The target was the CRISPR-associated endoribonuclease Cas2 from Myxococcota.

Target sequence: MRRHYLVTYDISNDLRLRRVHAIVRDFGQAVQYSVFLARLNEAQRAELRRQLSQVIHHEEDQVLLFDLGLVHGVHEIELPRHEAIGRAIDSDTRRVVVI

Starting antibody Fv, numbered sequentially along each chain: VH: EVQLEQSGAELMKPGASVKISCKATGYTFTKRVIEWIKQRPGHSLEWIGEIDPRDDTIYYNEKVKGKVTFTADASSNTAYMQLSSLTSEDSAVYYCARSHRGLNYWGQGTTLTVSS VL: DIELTQSPATLSVTPGDSVSLSCRASQSIDQLLHWYQQKSHESPRLLIKYASILESGIPSRFSGSGSGTDFTLSINSVETEDFGVYFCQQVLELPITFGGGTKLDIK

Predicted complex (target, then binder):
């Protein structure tokens, strides 16, 4: 049972930023550089959290996971409900504006 | 109030080693990455590498592999860069810089001259 | 390695002119680009972070724009203290690289 997550982060150091980006990239698709959509079950969410906790500075950095609800459909390829202004989201992660 | 004080100019002979220090004040040393930058006269800035004093994560530019060693001493709030087997190509100004959303504080630079 | 190409190499202007300096990346770096100013005999100074965010304490006549491969540093109404060399830096991939610089000279 997978859920949609919006993963956003604000990392204050460029070395850690590259590491966080590399981690999150393995779990979801970039919609902006520091903004990802991911379809995660509970084990995957726990693993993402574990890997991020090992890298970030807990006093200086922030990572937010917003639960956007269940993934629907047989193929589980749908996007969560959203509205785009400007570029749209595509299957290649190149078209979204997050409000 | 944030300051990075580098050790003074060095005049060295080929084949020698030198250690350049970068003492940080005005912030918590282990919270910020220190980057090292080389600038030869009339050239651009060249990234040598970086050290995270929190966990001693180090990255070197591959073209300085084997020439450069970074260390950090949290008890003295000082980062070090050692250059070995010096050649005339190592003559440059060397900067340390604190990384926090860019290189927002720089040391004054250490001029290294390597001559026969 | 990601190459950053800055143009022009030298730009001669009169105080009060507005200018734009170009930095072009050999591959997309999203917005992971910083701009620095270096005056003669000084350490570099951070001006713009992440392509467009003005560093604290930098005059508002400086601005940055761009994403992907093409980036611009703009100076609105150049002042005499703005003369020097301007460098871009990419921070997407190791090795971290700088552009070759654009020298801003008095005409």
């Amino acid at each position: 049972m997978r859920r949609h997550y919006l993963v956003t982060y604000d990392i204050s150091n460029d070395l850690r930023l590259r590491r966080v980006h590399a981690i999150v990239r393995d779990f979801g698709q970039a919609v902006q550089y520091s903004v990802f959509l991911a379809r995660l079950n509970e084990a995957q969410r726990a693993e993402l959290r574990r890997q991020l906790s090992q890298v970030i500075h807990h006093e200086e950095d922030q990572v937010l996971l917003f639960d956007l609800g269940l993934v629907h459909g047989v193929h589980e390829i749908e996007l969560p409900r959203h509205e785009a202004i400007g570029r749209a989201i595509d299957s290649d992660t190149r078209r979204v504006v997050v409000i | 109030e944030v300051q990075l004080e580098q050790s003074g100019a060095e005049l060295m002979k080929p084949g020698a080693s030198v250690k350049i220090s970068c003492k940080a004040t005005g912030y918590t040393f282990t919270k910020r990455v220190i980057e090292w930058i080389k600038q030869r006269p009339g050239h651009s800035l060249e990234w040598i590498g970086e050290i995270d004093p929190r966990d001693d994560t180090i990255y070197y530019n591959e073209k300085v592999k084997g020439k450069v060693t970074f260390t950090a001493d949290a008890s003295s709030n000082t980062a070090y860069m050692q250059l070995s087997s010096l050649t005339s190509e190592d003559s440059a100004v060397y900067y340390c810089a604190r990384s926090h959303r860019g290189l927002n504080y720089w040391g004054q630079g250490t001029t290294l001259t390597v001559s026969s | 390695d990601i190459e950053l190409t800055q143009s022009p190499a030298t730009l001669s202007v009169t105080p009060g002119d507005s200018v734009s300096l170009s930095c072009r990346a050999s591959q997309s770096i999203d917005q992971l680009l910083h701009w620095y100013q270096q005056k003669s005999h000084e350490s570099p100074r951070l001006l713009i972070k992440y392509a467009s965010i003005l560093e604290s304490g930098i005059p508002s006549r400086f601005s940055g724009s761009g994403s992907g491969t093409d980036f611009t540093l703009s100076i609105n109404s150049v002042e005499t203290e703005d003369f020097g060399v301007y460098f871009c830096q990419q921070v997407l991939e190791l090795p971290i690289t700088f552009g070759g610089g654009t020298k801003l000279d008095i005409k």

Every structure and change in binding was predicted, not measured.

Heavy-chain E50R and R101I rendered the antibody a weaker predicted binder. E50 had formed a salt bridge with target R18, and R101 another with target D10. The mutant could not be placed reliably, but reversing one charge and removing the other plausibly spoiled both pairings.

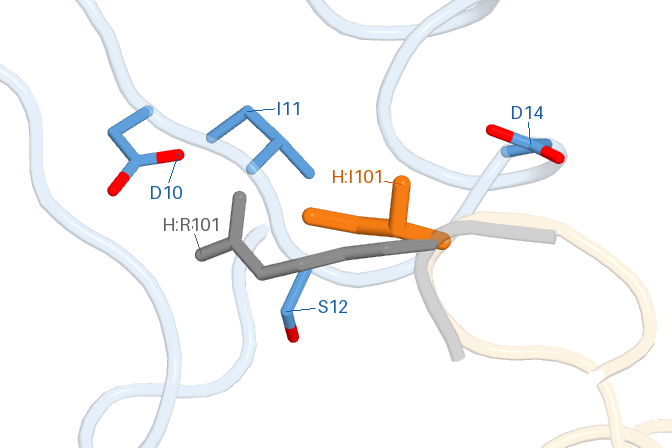
Heavy-chain R101I laid onto the earlier pose, with the old side chain gray, the new one orange and target D10, I11, S12 and D14 blue. In every panel, a dashed line is a polar contact in that particular model; a bond that most other predictions lack is treated as absent in the text.

Applied to the running best, still the starting design, heavy-chain R101K and G102D with light-chain L94F disfavored predicted binding. The modelled complex was uncertain. Lysine kept the charge facing target D10, but aspartate added an acid where glycine had grazed target D14, and phenylalanine enlarged a side chain resting on target R18. Repulsion or crowding may have followed.

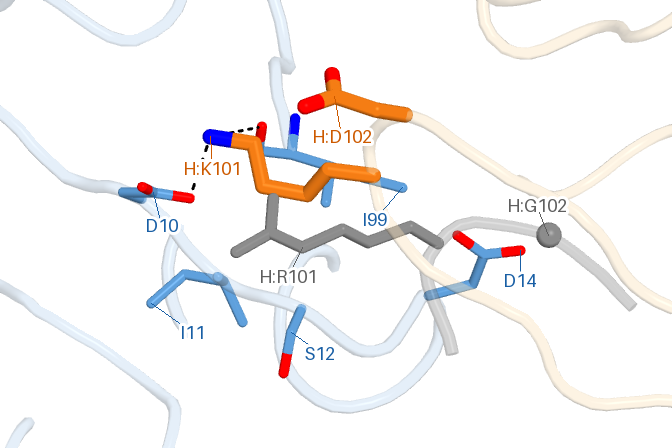
Heavy-chain R101K and G102D with target D10, I11, S12 and D14.

With heavy-chain R32K and S99T, the complex was predicted to be less stable. R32 had paired with target E60, and S99 had hydrogen-bonded to target N13. Both mutations were conservative, and without a dependable structure the contacts did not explain the loss.

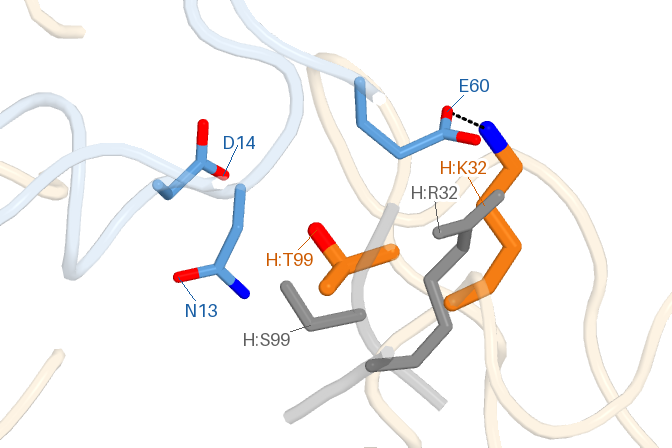
Heavy-chain S99T and R32K with target N13, D14 and E60.

Heavy-chain V33T and H100Y left predicted affinity about where it was. Threonine traded valine's packing against target N13 and L15 for a hydrogen bond to N13, while tyrosine leaned more fully on target S12. Other contacts formed, but heavy-chain E50 lost its salt bridge to target R18. Gains and losses apparently cancelled, and the mutant was not kept.

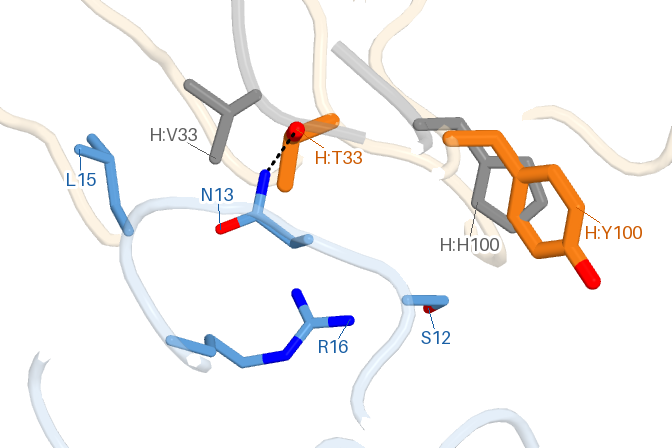
Heavy-chain V33T and H100Y with target S12, N13, L15 and R16.

On the same background, light-chain L32Y and L92M worked against computed binding. Both leucines had rested against target Y33. A bulky ring and a more flexible side chain may have fitted that tyrosine less well, though no trustworthy pose emerged to show it.

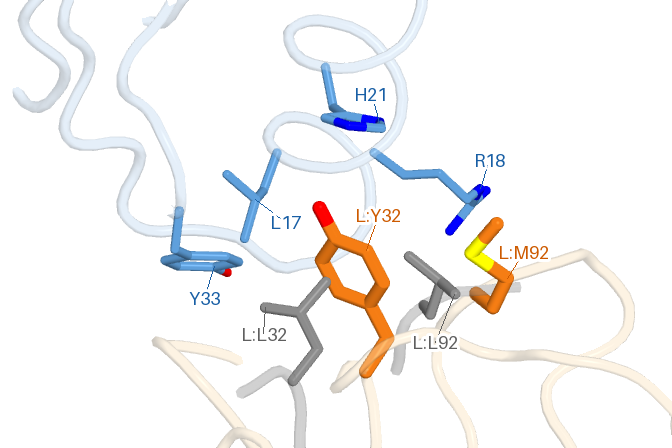
Light-chain L32Y and L92M with target L17, R18, H21 and Y33.

Once the antibody acquired heavy-chain D52I and R101N, the modelled complex was less stable. D52 had only brushed target R16, whereas R101 had engaged target D10 and S12. The new geometry was unresolved, but a short, neutral asparagine could not have kept the salt bridge to D10, a likely cost.

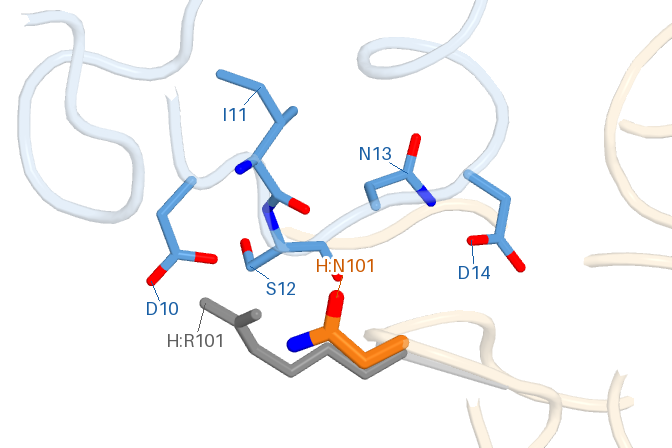
Heavy-chain R101N laid onto the earlier pose, with target D10, S12 and D14.

Heavy-chain R32Q and light-chain Q31H made the antibody a stronger predicted binder, and this mutant became the running best. The new glutamine gave up arginine's salt bridge and only skimmed target E60. The histidine just reached target Y33 from a position that had made no consistent contact. Neither change accounted for the gain in any obvious way.

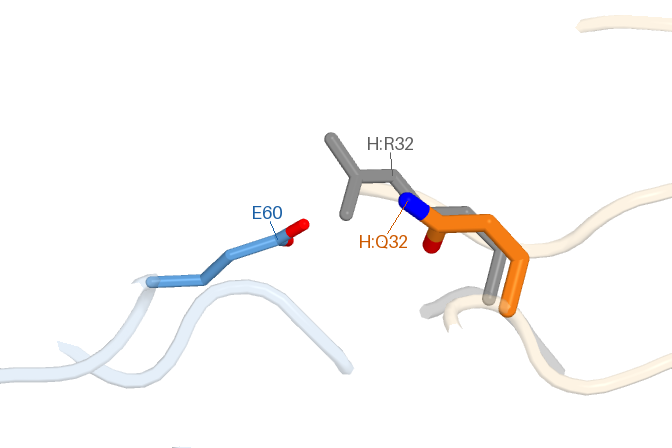
Heavy-chain R32Q with target E60.

Added to the new running best, heavy-chain Y59F and light-chain L32I were roughly neutral for predicted binding and were not retained. Phenylalanine still lay against target L15 and isoleucine against target Y33, suggesting that similar nonpolar surfaces sufficed here. Elsewhere, the backbone of heavy-chain K31 gained a hydrogen bond to target R16, while heavy-chain S99 stopped hydrogen-bonding to target N13.

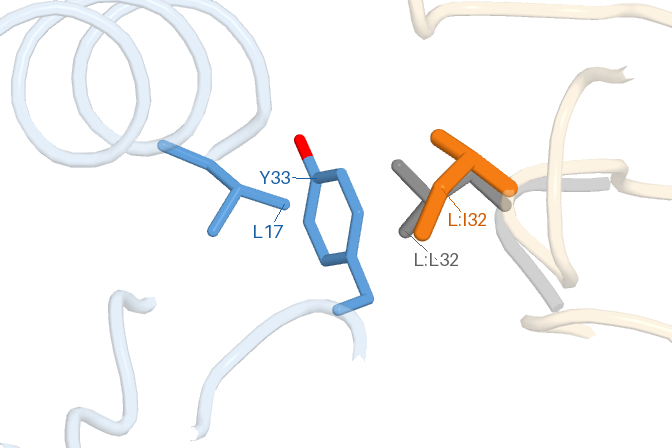
Light-chain L32I with target L17 and Y33.

With heavy-chain D52Y, S99A and H100N, the complex was predicted to be far more stable, and all three were carried forward. Where D52 had lacked a lasting contact, tyrosine packed against target N13 and L15 and hydrogen-bonded to target R16, its ring and hydroxyl seemingly suited to that mixed surface. Alanine exchanged serine's hydrogen bonding to target N13 for packing against target D14. N100 made a backbone hydrogen bond to that same aspartate, where histidine had merely grazed target S12 and E60.

The antibody also shifted, bringing heavy-chain K31, Q32 and R54 into hydrogen bonds with target N13, S12 and H57, respectively. The gain could not be assigned to any one mutation.

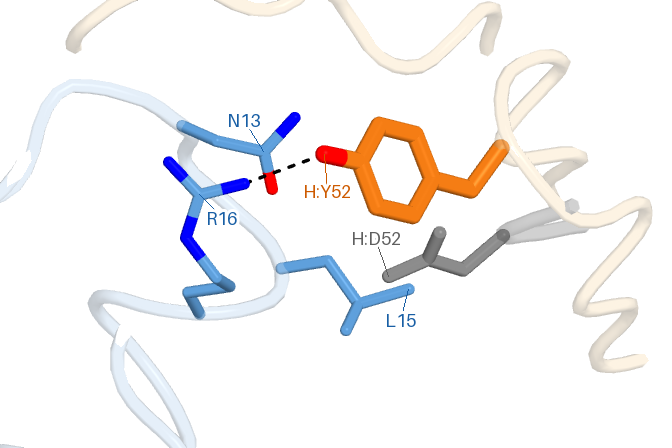
Heavy-chain D52Y with target N13, L15 and R16.

Heavy-chain Y52K and light-chain D30L rendered predicted binding far weaker. The mutant had no reliable placement, but the earlier contacts suggested why it suffered. Lysine removed the ring lying on target N13 and L15 and brought positive charge near target R16. Leucine could reproduce neither the salt bridge to target R25 nor the hydrogen bond to target H21 that light-chain D30 made in the running best.

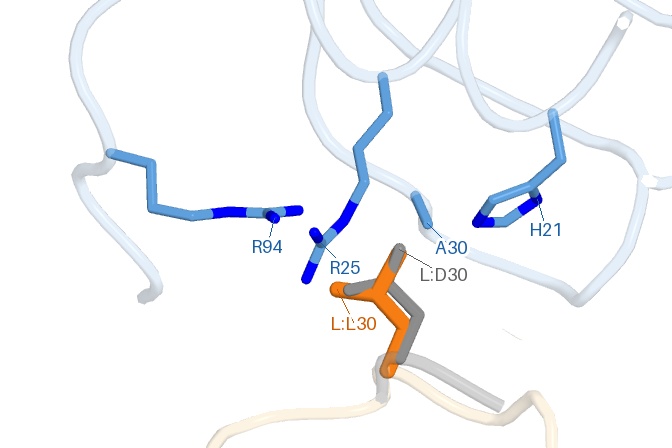
Light-chain D30L laid onto the earlier pose, with target H21, R25 and A30.

Applied to the running best, heavy-chain N100H and R101K with light-chain H31Q made little difference to computed binding and were set aside. Histidine swapped the backbone hydrogen bond to target D14 for packing against target S12. Lysine lost arginine's hydrogen bonds to target I11 and Y33 but preserved the links to target D10 and D14, so positive charge may have been the main requirement there. Glutamine kept contact with target Q32 while letting go of V31 and Y33 on either side.

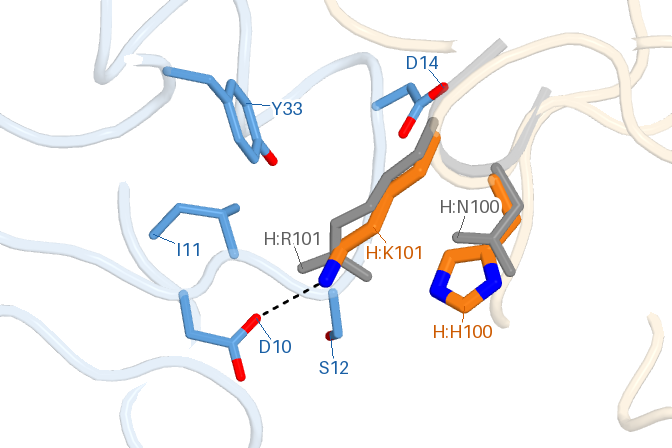
Heavy-chain R101K and N100H with target D10, S12, D14 and Y33.

When the antibody took on heavy-chain N100K and light-chain E93D, the modelled complex became far less stable. Lysine still hydrogen-bonded to target D14 through the backbone, and the shorter acid lost only a glancing contact with target R18. The pose moved, however, and heavy-chain K31, Q32 and Y52 lost contacts with target S12 and N13. New interactions, including those of heavy-chain D55 and T57 with target R19, apparently did not compensate.

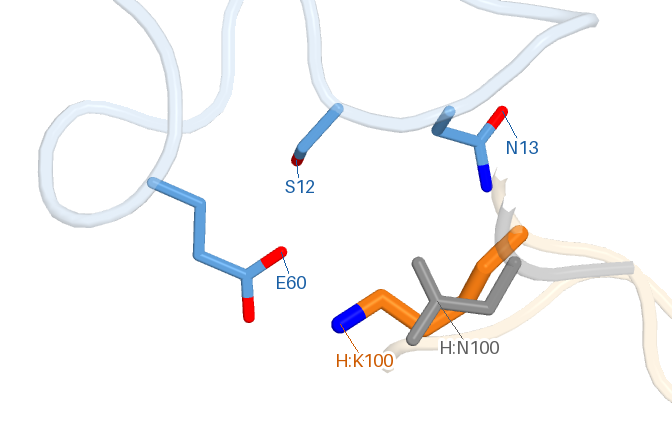
Heavy-chain N100K, with the old binder laid onto the new pose, beside target S12, N13 and E60.

Heavy-chain Q32H and Y52D with light-chain H31Q sharply reduced expected affinity. No convincing structure resulted. Heavy-chain Q32 had hydrogen-bonded to the backbone of target S12, and returning Y52 to aspartate removed the ring against target N13 and L15. Because light-chain H31Q had been tolerated in another combination, the heavy-chain mutations seemed the likelier causes.

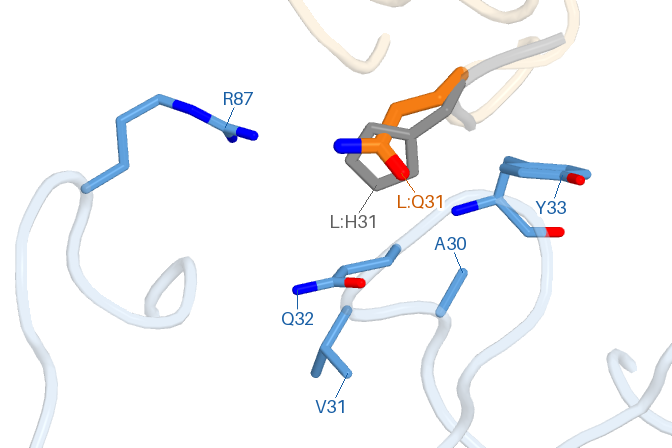
Light-chain H31Q laid onto the earlier pose, with target V31, Q32 and Y33.

Introduced into the running best, heavy-chain E50D and Y59W strongly disfavored predicted binding. The shorter acid may have fallen short of target R18. Tryptophan lacked the hydroxyl of the tyrosine that had hydrogen-bonded to target R19, and might have crowded target L15. The model was too uncertain to settle either point.

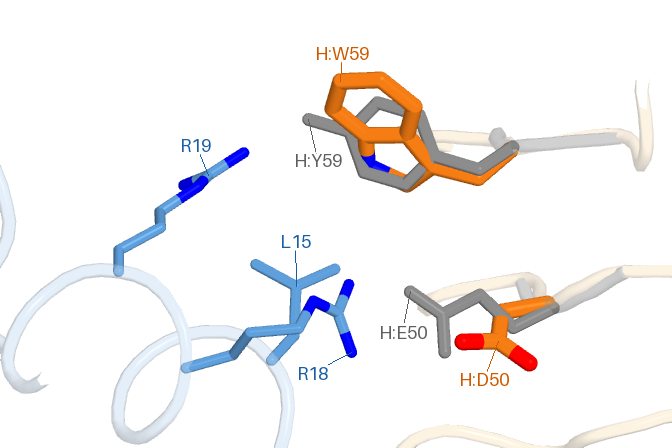
Heavy-chain Y59W and E50D laid onto the earlier pose, with target L15, R18 and R19.

With light-chain L32M and Y50F, the complex was predicted to be more stable, and both were kept. Methionine lay against target H21 as leucine had. Phenylalanine retained the contact with target Y33 and added target L17, perhaps because a ring without a hydroxyl better suited that nonpolar patch. Heavy-chain K31 also gained a salt bridge to target E60, while light-chain I53 lost touch with target Y33.

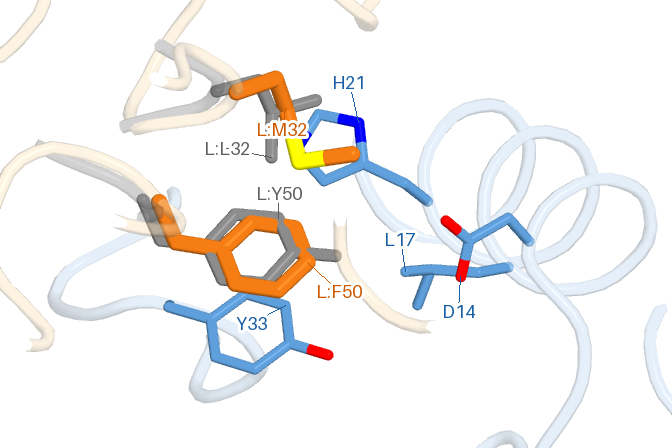
Light-chain Y50F and L32M with target D14, L17, H21 and Y33.

That mutant was the best overall, with a confidently modelled interface and far better predicted binding than the start. It carried heavy-chain R32Q, D52Y, S99A and H100N, and light-chain Q31H, L32M and Y50F.

Final sequence: VH: EVQLEQSGAELMKPGASVKISCKATGYTFTKQVIEWIKQRPGHSLEWIGEIYPRDDTIYYNEKVKGKVTFTADASSNTAYMQLSSLTSEDSAVYYCARANRGLNYWGQGTTLTVSS VL: DIELTQSPATLSVTPGDSVSLSCRASQSIDHMLHWYQQKSHESPRLLIKFASILESGIPSRFSGSGSGTDFTLSINSVETEDFGVYFCQQVLELPITFGGGTKLDIK

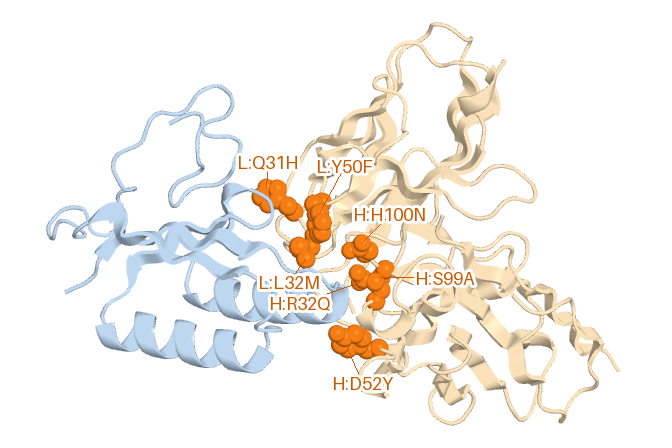
The whole final complex, with the target pale blue, the binder pale orange and side chains that differ from the start as orange spheres.

Since mutations always came in groups, the preferences at single positions remained inferences. The predictions favored a heavy chain fitted closely to target D10 through R19: tyrosine at position 52 against target N13 and L15, a moderately sized aromatic at 59 beside the same leucine, glutamine at 32 for the backbone of target S12, and small residues at 99 and 102 next to target D14. Heavy-chain position 100 accepted asparagine or histidine. The favored charges were glutamate at heavy-chain 50 for target R18, arginine or lysine at heavy-chain 101 for target D10, and aspartate at light-chain 30 for target R25. Light-chain H31, M32 and F50 supplied packing across target L17, H21 and Y33.

The predictions argued against combinations that removed or reversed those charges, shortened heavy-chain E50 while enlarging Y59, took away the ring at heavy-chain 52, or put lysine at heavy-chain 100 or aspartate at heavy-chain 102.